Client: My target is the thiamine biosynthesis protein ThiS from Thermodesulfobacteriota: MRITVNGQPETTTARTIDQLIFGKGLIPERLVVEHNRVVVPQAQWPDSQLQEDDVLELLSFVGGG

My starting antibody Fv is: VH: QVQLVQSGAEVKKPGASVKVSCKASGYTSPIRHMHWVRQAPGQGLEWVGWIIYDIGKTFYAQKFRGRVTMTRDTSISTAYMELSRLRSDDTAVYYCARDDSDIDYNPFAYWGRGTLVTVSS VL: QAVLTQPPSVSGAPGQRVTISCTGSSSNIGAGDNVHWYQQLPGTAPKLLIYGNNNRSSGVPDRFSGSKSGTSASLAITGLQAEDEADYYCQSPDISTKSNVFGGGTQLTVL

Predicted complex (target, then binder):
Amino acid sequence: MRITVNGQPETTTARTIDQLIFGKGLIPERLVVEHNRVVVPQAQWPDSQLQEDDVLELLSFVGGG
Amino acid sequence: QVQLVQSGAEVKKPGASVKVSCKASGYTSPIRHMHWVRQAPGQGLEWVGWIIYDIGKTFYAQKFRGRVTMTRDTSISTAYMELSRLRSDDTAVYYCARDDSDIDYNPFAYWGRGTLVTVSS
Amino acid sequence: QAVLTQPPSVSGAPGQRVTISCTGSSSNIGAGDNVHWYQQLPGTAPKLLIYGNNNRSSGVPDRFSGSKSGTSASLAITGLQAEDEADYYCQSPDISTKSNVFGGGTQLTVL
């Protein structure tokens, strides 16, 4: 499946936002996800299906170190 | 010099619990994940689980759910793994391993020397 | 049983090239750019060798390289040296189980 993440095209086998975030090794609690220009809360990620040509923005904020 | 210093070897009887510690020092980047990986004698590496260091959230491999607890104390830079209801096939070297926030893809960038846990009657 | 499949052993002569394969599935190796390789010298802890499919860890000689195609990954060692004799493990996240999975390990012998 082809998607765009932060403006860069990539191929993924993830079916949900939750799987995509896990596969990238990202810290869920430090992440804001925008799926096709809609912010998706972390609680909804397991049910948020990915589709061909989806556009995601993953905004990571670094808390105190 | 960066180090993960683990607690000493343990000998336990079946049914007991063990708690292994892992103290981090000398690192210039914050720990994101602390992993625990074990290796039975003559066997390969087996992932036990991880803890997201700053928030304390844990993820365990299915095989260990219900018997393992991972915690950390950020004030002394120390992570812990406790395994309960020990049985002989839990005999292994238990490693802690951390990521490095400056290294992409979150590999197990730094490893402790391991803690041998022997379970025998 | 290891989730990722590696040959149990490989061997080569000094100066030769060897490869170590790592075969997985679409839920692990096929899911992204997250295949890592570890070297374990006898009696020691594992050490990160290659991360993100093809990036060498600090201090790793350029005769070590990694690659990935589909659901398989490969570690290549050129100019084989006696000190390369070790066990080698591949590792990947598995997105279906939300866990980290290892290969069974490959014992490299330098003859």
């Amino acid at each position: 499946m082809r998607i765009t993440v932060n403006g860069q095209p990539e191929t993924t086998t993830a079916r949900t936002i939750d799987q995509l975030i896990f596969g990238k090794g990202l810290i869920p609690e430090r992440l804001v996800v925008e799926h096709n220009r809609v912010v998706v809360p972390q609680a909804q990620w397991p049910d948020s299906q990915l589709q061909e040509d989806d556009v995601l923005e993953l905004l990571s904020f670094v808390g105190g170190g | 010099q960066v180090q993960l210093v683990q607690s000493g070897a343990e000998v336990k009887k079946p049914g007991a619990s063990v708690k292994v510690s892992c103290k981090a020092s000398g690192y210039t980047s914050p720990i994101r994940h602390m992993h625990w990986v074990r290796q039975a004698p003559g066997q390969g590496l087996e992932w036990v689980g991880w803890i997201i260091y700053d928030i304390g959230k844990t993820f365990y491999a299915q095989k260990f759910r219900g018997r393992v607890t991972m915690t950390r104390d950020t004030s002394i830079s120390t992570a812990y793994m406790e395994l309960s209801r020990l049985r002989s096939d839990d005999t292994a070297v238990y490693y802690c391993a951390r990521d490095d926030s400056d290294i992409d893809y979150n590999p197990f960038a730094y490893w402790g020397r391991g803690t041998l846990v022997t379970v025998s009657s | 049983q290891a989730v990722l499949t590696q040959p149990p052993s490989v061997s080569g002569a000094p100066g030769q090239r060897v490869t170590i394969s790592c075969t997985g599935s679409s839920s692990n190796i096929g899911a992204g750019d997250n295949v890592h390789w570890y070297q374990q010298l006898p009696g020691t802890a594992p050490k990160l060798l290659i991360y993100g499919n093809n990036n060498r860890s600090s201090g790793v000689p350029d005769r070590f390289s990694g690659s990935k195609s589909g659901t398989s990954a490969s570690l290549a060692i050129t100019g084989l040296q006696a000190e390369d004799e070790a066990d080698y493990y591949c590792q990947s996240p598995d997105i279906s189980t939300k866990s980290n999975v290892f290969g069974g390990g490959t014992q490299l012998t330098v003859l």

Where does it sit?

Consultant: Numbering sequentially along each chain, the light chain meets target Thr13, Ala14 and the helix from Asp18 to Gly23. The heavy chain reaches target Phe22 and the loop from Gly25 to Arg30. Every structure and effect here comes from a computational prediction, not a measurement. Each step is compared with the reference, the best design so far.

Client: Does heavy-chain Ile55 to Tyr, with light-chain Ile95 to Asn and Lys98 to Ile, at least match the start?

Consultant: No, it is predicted to fall short. In the reference, heavy-chain Ile55 rests against target Glu29, light-chain Ile95 against target Ala14 and Gln19, and light-chain Lys98 pairs with target Asp18. Losing that salt bridge without compensation may hurt, but the variant's pose is uncertain.

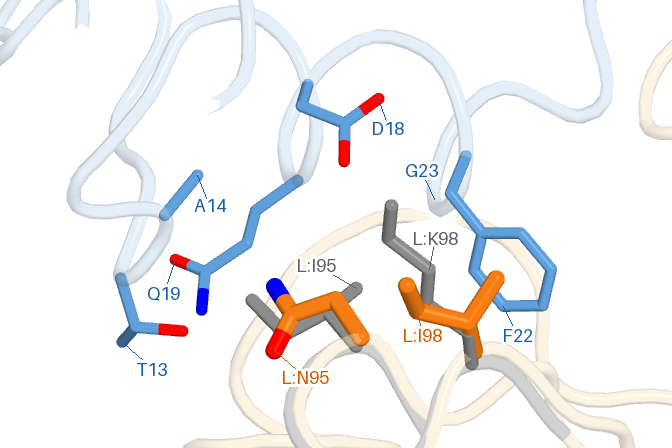
Light-chain Ile95 to Asn and Lys98 to Ile on the reference pose, old side chains gray and new orange, with target residues including Asp18 and Gln19 blue. In every panel, a dashed line is a polar contact in that particular model; the text counts only contacts that most of the models share.

Client: Do heavy-chain His33 to Tyr and Ile55 to His, with light-chain Asp94 to Leu, tighten or loosen binding?

Consultant: Loosen it, by the prediction. Heavy-chain His33 only grazes target Gly25 and Ile27, as light-chain Asp94 does target Phe22. Without a reliable new pose, these contacts don't explain the loss.

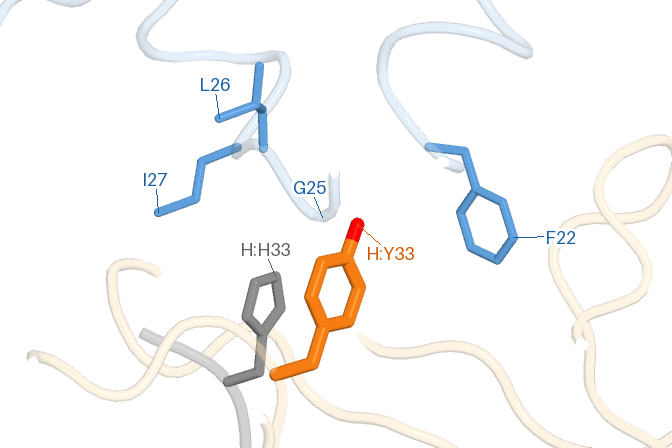
Heavy-chain His33 to Tyr, with target Gly25 and Ile27.

Client: How does heavy-chain Asn106 to Asp, with light-chain Pro93 to Ala and Ile95 to Asp, rank?

Consultant: Below the reference in predicted binding. Heavy-chain Asn106 hydrogen-bonds to the backbone of target Gly25, and aspartate lacks its amide donor. That could matter, though the new contacts are unresolved.

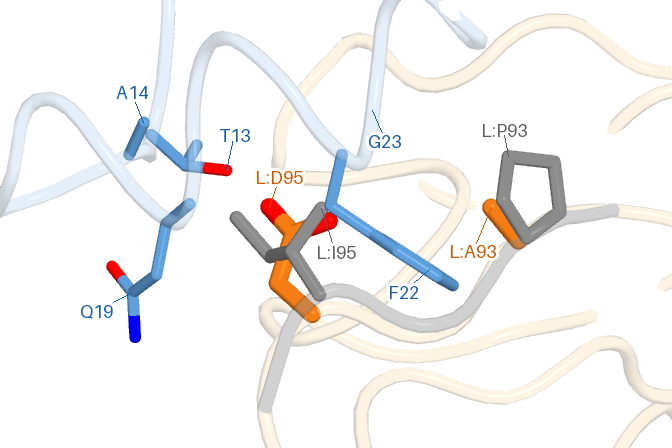
Light-chain Ile95 to Asp and Pro93 to Ala on the reference pose, with target Ala14 and Phe22.

Client: True or false: heavy-chain Arg32 to Lys and Ile55 to Ala, with light-chain Ser99 to Phe, weaken binding.

Consultant: False; modelled binding is about the same. Lysine keeps the charge and much of the length of heavy-chain Arg32, which lies against target Ile27, and the bulk of heavy-chain Ile55 seems dispensable. The pose is uncertain, and the start remains the reference.

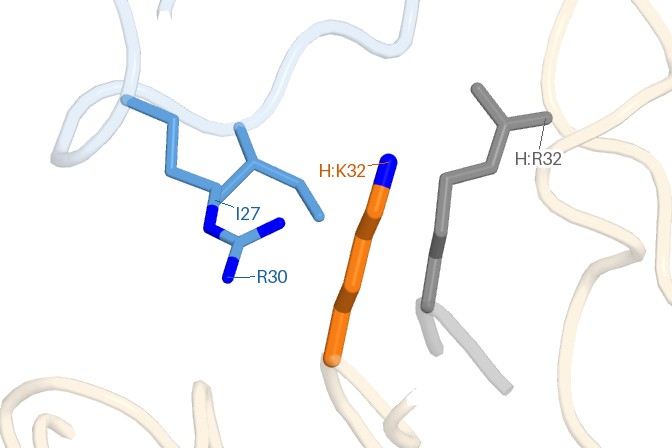
Heavy-chain Arg32 to Lys, with target Ile27 and Arg30.

Client: Do heavy-chain Ile52 to Phe and Ile55 to Arg, with light-chain Pro93 to Val, clear the bar?

Consultant: No, predicted binding falls short. Heavy-chain Ile52 sits against target Ile27, where a ring might crowd. The new arginine could in principle pair with target Glu29, but no dependable pose supports that.

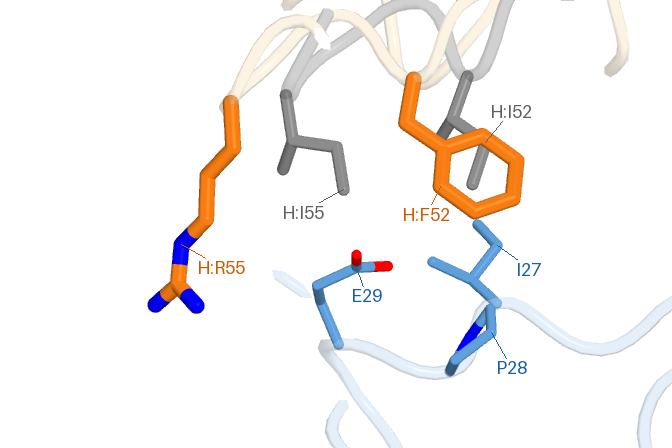
Heavy-chain Ile52 to Phe and Ile55 to Arg, with target Ile27 through Glu29.

Client: Is binding tighter or looser with light-chain Ala31 to Gly, Pro93 to Ala and Asp94 to Ile?

Consultant: Looser, as modelled. The original residues only brush the target, around Thr13 and Phe22. Adding glycine and removing proline may make the binder's loops floppier, but the variant cannot be placed reliably.

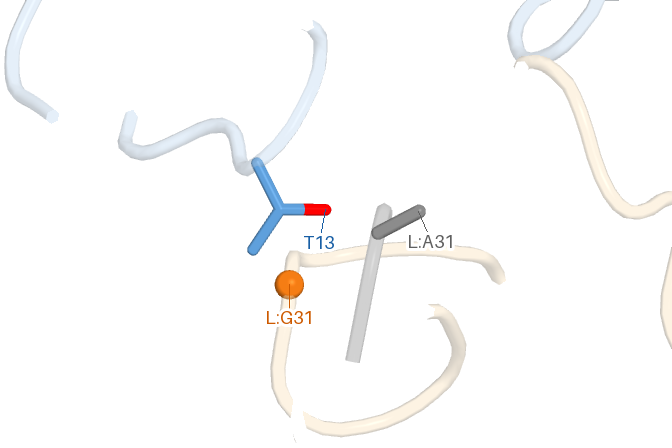
Light-chain Ala31 to Gly on the reference pose, with target Thr13.

Client: Where do light-chain Asn34 to Phe, Ile95 to Phe and Lys98 to His place the design?

Consultant: Below the reference, by computation. Phenylalanine cannot keep the asparagine's hydrogen bond to the backbone of target Gly23, and mostly neutral histidine is a poor salt-bridge partner for target Asp18. Either might contribute; the new geometry is unclear.

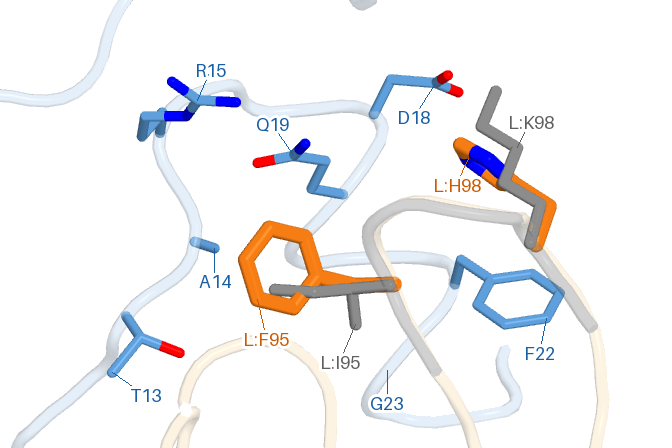
Light-chain Ile95 to Phe and Lys98 to His on the reference pose, with target Asp18 and Gln19.

Client: True or false: light-chain Ala31 to Gly, Ile95 to Asp and Lys98 to Pro reduce binding.

Consultant: True, it is expected to bind less well. Proline lacks the lysine's reach toward target Asp18 and Phe22, and aspartate replaces a hydrophobic contact with target Ala14 and Gln19. With no trustworthy pose, these remain possible causes.

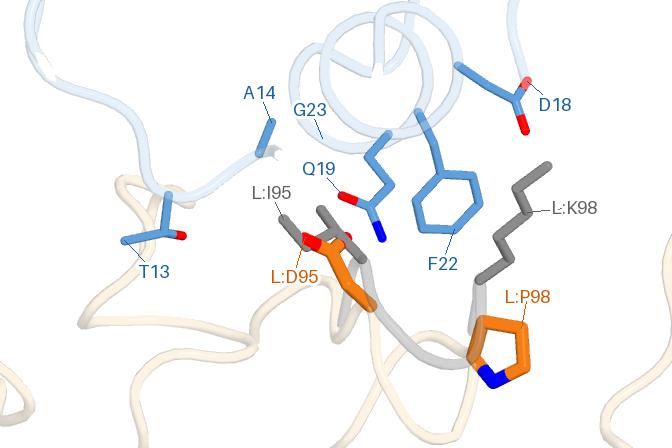
Light-chain Ile95 to Asp and Lys98 to Pro on the reference pose, with target Ala14, Asp18 and Phe22.

Client: Is heavy-chain Tyr105 to Leu, with light-chain Ile95 to Glu and Lys98 to Met, at least as good?

Consultant: Yes, it is predicted to surpass the reference, and replaces it. Light-chain Glu95 hydrogen-bonds to target Thr12 and Thr13 and the backbone of Thr13 and Ala14, which isoleucine's side chain cannot do and shorter aspartate may not reach. Light-chain Met98 trades the salt bridge for packing along target Asp18, Gln19 and Phe22. Heavy-chain Leu105 skims target Gly25 and Ile27, whereas tyrosine has no steady contact.

The pose also shifts: heavy-chain Arg32 leaves target Ile27 and approaches the like-charged target Arg30, and light-chain Ser26 loses its bond to target Thr13.

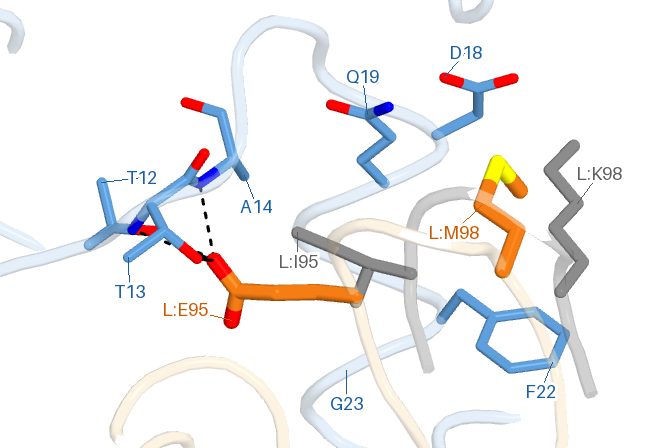
Light-chain Ile95 to Glu and Lys98 to Met, with target Thr12, Thr13 and Phe22.

Client: Do heavy-chain Asn106 to Asp and light-chain Pro93 to Ala tighten or loosen the hold?

Consultant: They loosen it greatly, in the prediction. Heavy-chain Asn106 now only grazes target Gly25, while light-chain Pro93 nestles against target Phe22 and Gly23. Removing its ring may cost packing and loop shape, though no clear pose emerges.

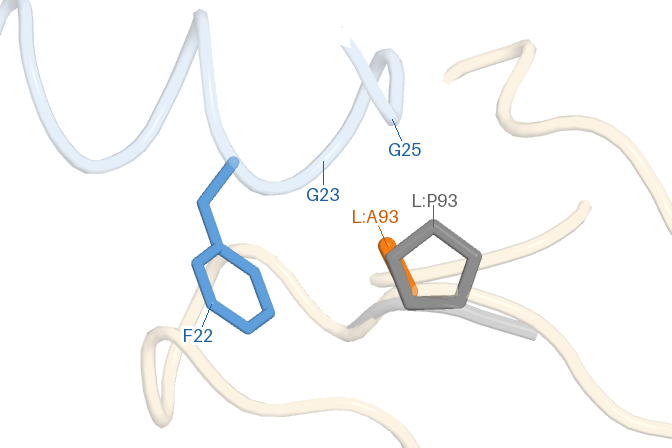
Light-chain Pro93 to Ala on the reference pose, with target Phe22 and Gly23.

Client: How should I rank light-chain Glu95 to Ser and Met98 to Tyr?

Consultant: Below the reference in modelled binding. Serine touches target Gln19 but loses the glutamate's hydrogen bonds, probably for lack of reach. Tyrosine keeps the methionine's contacts with target Asp18 and Phe22, but not Gln19.

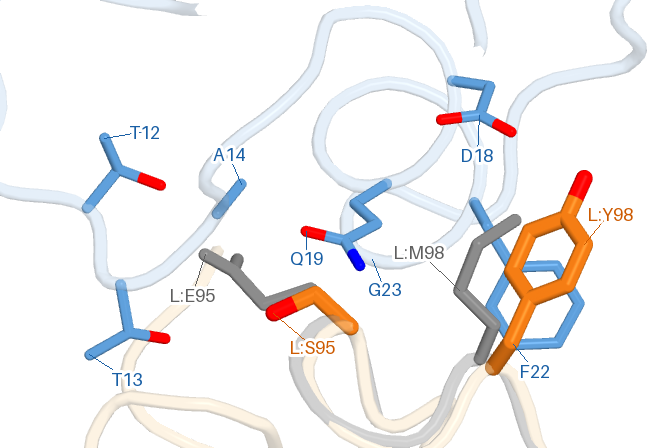
Light-chain Glu95 to Ser and Met98 to Tyr, with target Thr13, Gln19 and Phe22.

Client: True or false: heavy-chain Arg32 to Tyr and Ile103 to Asp, with light-chain Pro93 to Ala, cost binding.

Consultant: True, and the predicted loss is large. Tyrosine removes the like charge near target Arg30, but aspartate puts a charge where isoleucine brushes target Ile27, and the proline against target Phe22 goes again. The pose is too uncertain to apportion blame.

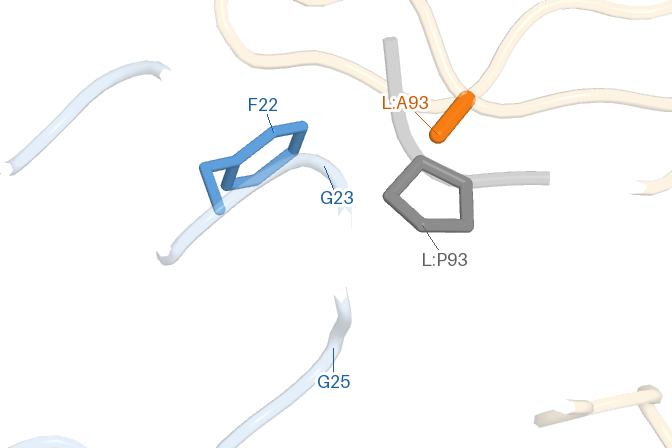
Light-chain Pro93 to Ala, with target Phe22, Gly23 and Gly25.

Client: Do heavy-chain Ile52 to Asn and light-chain Ser96 to Ile measure up?

Consultant: Yes, the variant far surpasses the reference in predicted binding, and both mutations carry forward. Heavy-chain Ile52 merely leans on target Glu29; asparagine adds a hydrogen bond, as suits an amide beside a carboxylate. Light-chain Ser96 hardly reaches target Gln19, whereas isoleucine bonds to it through its own backbone and covers target Thr13. Heavy-chain Arg32 also regains target Ile27. Either mutation could drive the gain.

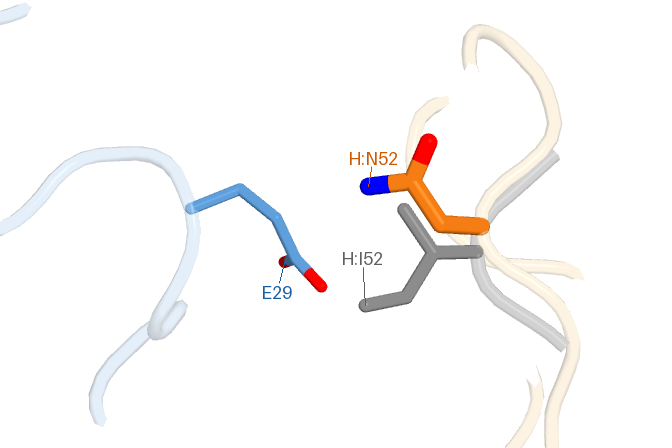
Heavy-chain Ile52 to Asn, with target Glu29.

Client: Tighter or looser with heavy-chain Pro107 to Ile and light-chain Pro93 to Ala?

Consultant: Much looser, as computed. Neither residue at heavy-chain 107 steadily contacts the target, and light-chain Ala93 keeps target Phe22 but loses Gly23. The pose shifts: heavy-chain Asp102 and Leu105 gain contacts, while heavy-chain His33 loses its hydrogen bond to target Glu29 and heavy-chain Asn52 its packing there. The prolines may hold the loops in register.

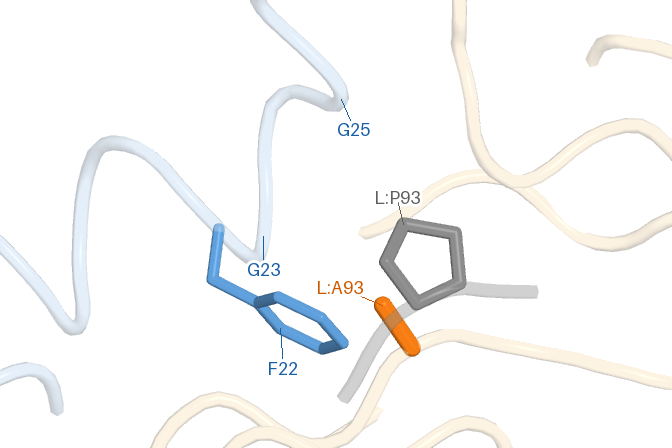
Light-chain Pro93 to Ala, with target Phe22 and Gly23.

Client: Where do heavy-chain His33 to Tyr and Ile103 to Glu, with light-chain Asp33 to Ser, rank?

Consultant: Above the reference in predicted binding, so they are kept. Heavy-chain Tyr33 retains the hydrogen bond to target Glu29 and adds packing against target Ile27. Light-chain Ser33 bonds to the backbone of target Gly23 and heavy-chain Glu103 grazes target Leu26, Ile27 and Val62; neither predecessor makes steady contact.

Heavy-chain Leu105 gains a backbone bond to target Gly25, and heavy-chain Arg32 withdraws from target Ile27 and Arg30. The same tyrosine appears in the losing second step, so its surroundings or companions probably matter.

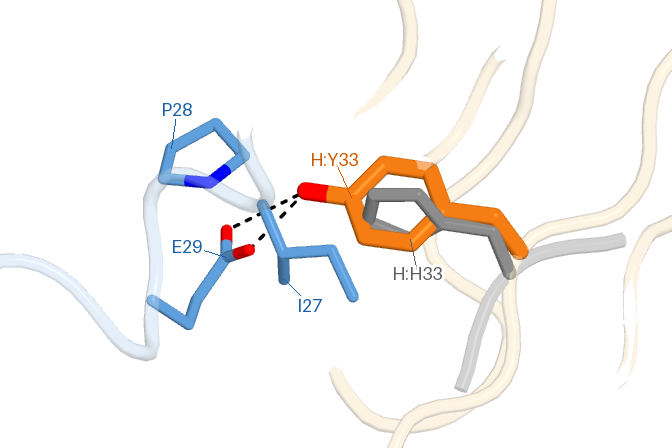
Heavy-chain His33 to Tyr, with target Ile27 through Glu29.

Client: True or false: heavy-chain Ile31 to Asp and Asp104 to Ile weaken binding.

Consultant: True, predicted binding is far weaker. Heavy-chain Asp31 swaps packing against target Ile27 and Arg30 for a salt bridge to Arg30. Heavy-chain Ile104, replacing a marginal contact, meets target Leu26 and Ser60 and pairs backbones with target Ile27. But heavy-chain Leu105 loses its hold on target Gly25 and Ile27, and light-chain Asn100 loses target Phe22, apparently outweighing those gains.

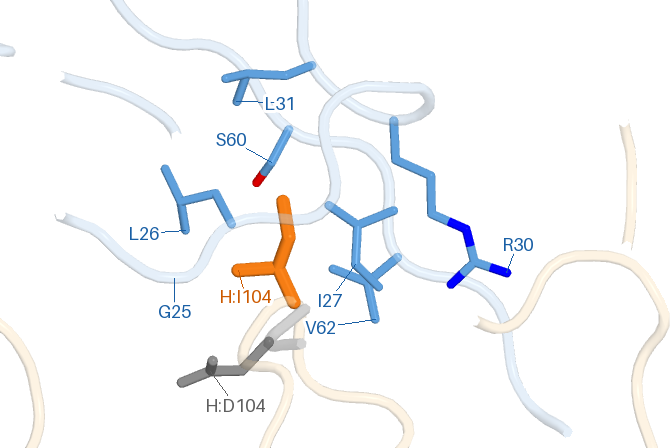
Heavy-chain Asp104 to Ile, with target Leu26, Ile27 and Ser60.

Client: Which design is best overall?

Consultant: The one from step fifteen, predicted to bind far better than the start. It carries heavy-chain Tyr33, Asn52, Glu103 and Leu105, and light-chain Ser33, Glu95, Ile96 and Met98: VH: QVQLVQSGAEVKKPGASVKVSCKASGYTSPIRYMHWVRQAPGQGLEWVGWINYDIGKTFYAQKFRGRVTMTRDTSISTAYMELSRLRSDDTAVYYCARDDSDEDLNPFAYWGRGTLVTVSS VL: QAVLTQPPSVSGAPGQRVTISCTGSSSNIGAGSNVHWYQQLPGTAPKLLIYGNNNRSSGVPDRFSGSKSGTSASLAITGLQAEDEADYYCQSPDEITMSNVFGGGTQLTVL

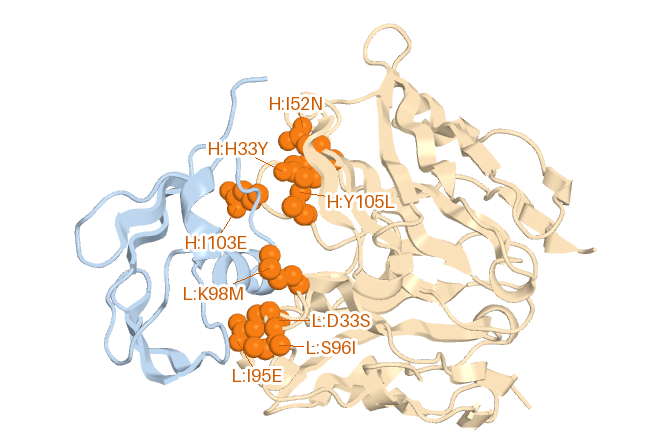
The final complex, target pale blue and binder pale orange, with side chains that differ from the start as orange spheres.

Client: What does this target want from a binder?

Consultant: No mutation appears alone, so individual roles are inferred. The predictions favor a long hydrogen-bond acceptor at light-chain 95 for target Thr12 through Ala14, with hydrophobic light-chain Ile96 beside it. They favor surrounding target Phe22 with light-chain Pro93, Met98 and Asn100 and heavy-chain Trp47 and Phe59, while small, polar light-chain Ser33 meets target Gly23.

On the target's loop, they favor donors for Glu29 (heavy-chain Tyr33 and Asn52), nonpolar cover for Ile27 (heavy-chain Ile31 and Leu105) and an acid for Arg30 (heavy-chain Asp102). They disfavor replacing light-chain Pro93, short polar residues at light-chain 95, and gaining a salt bridge at the expense of packing around target Ile27.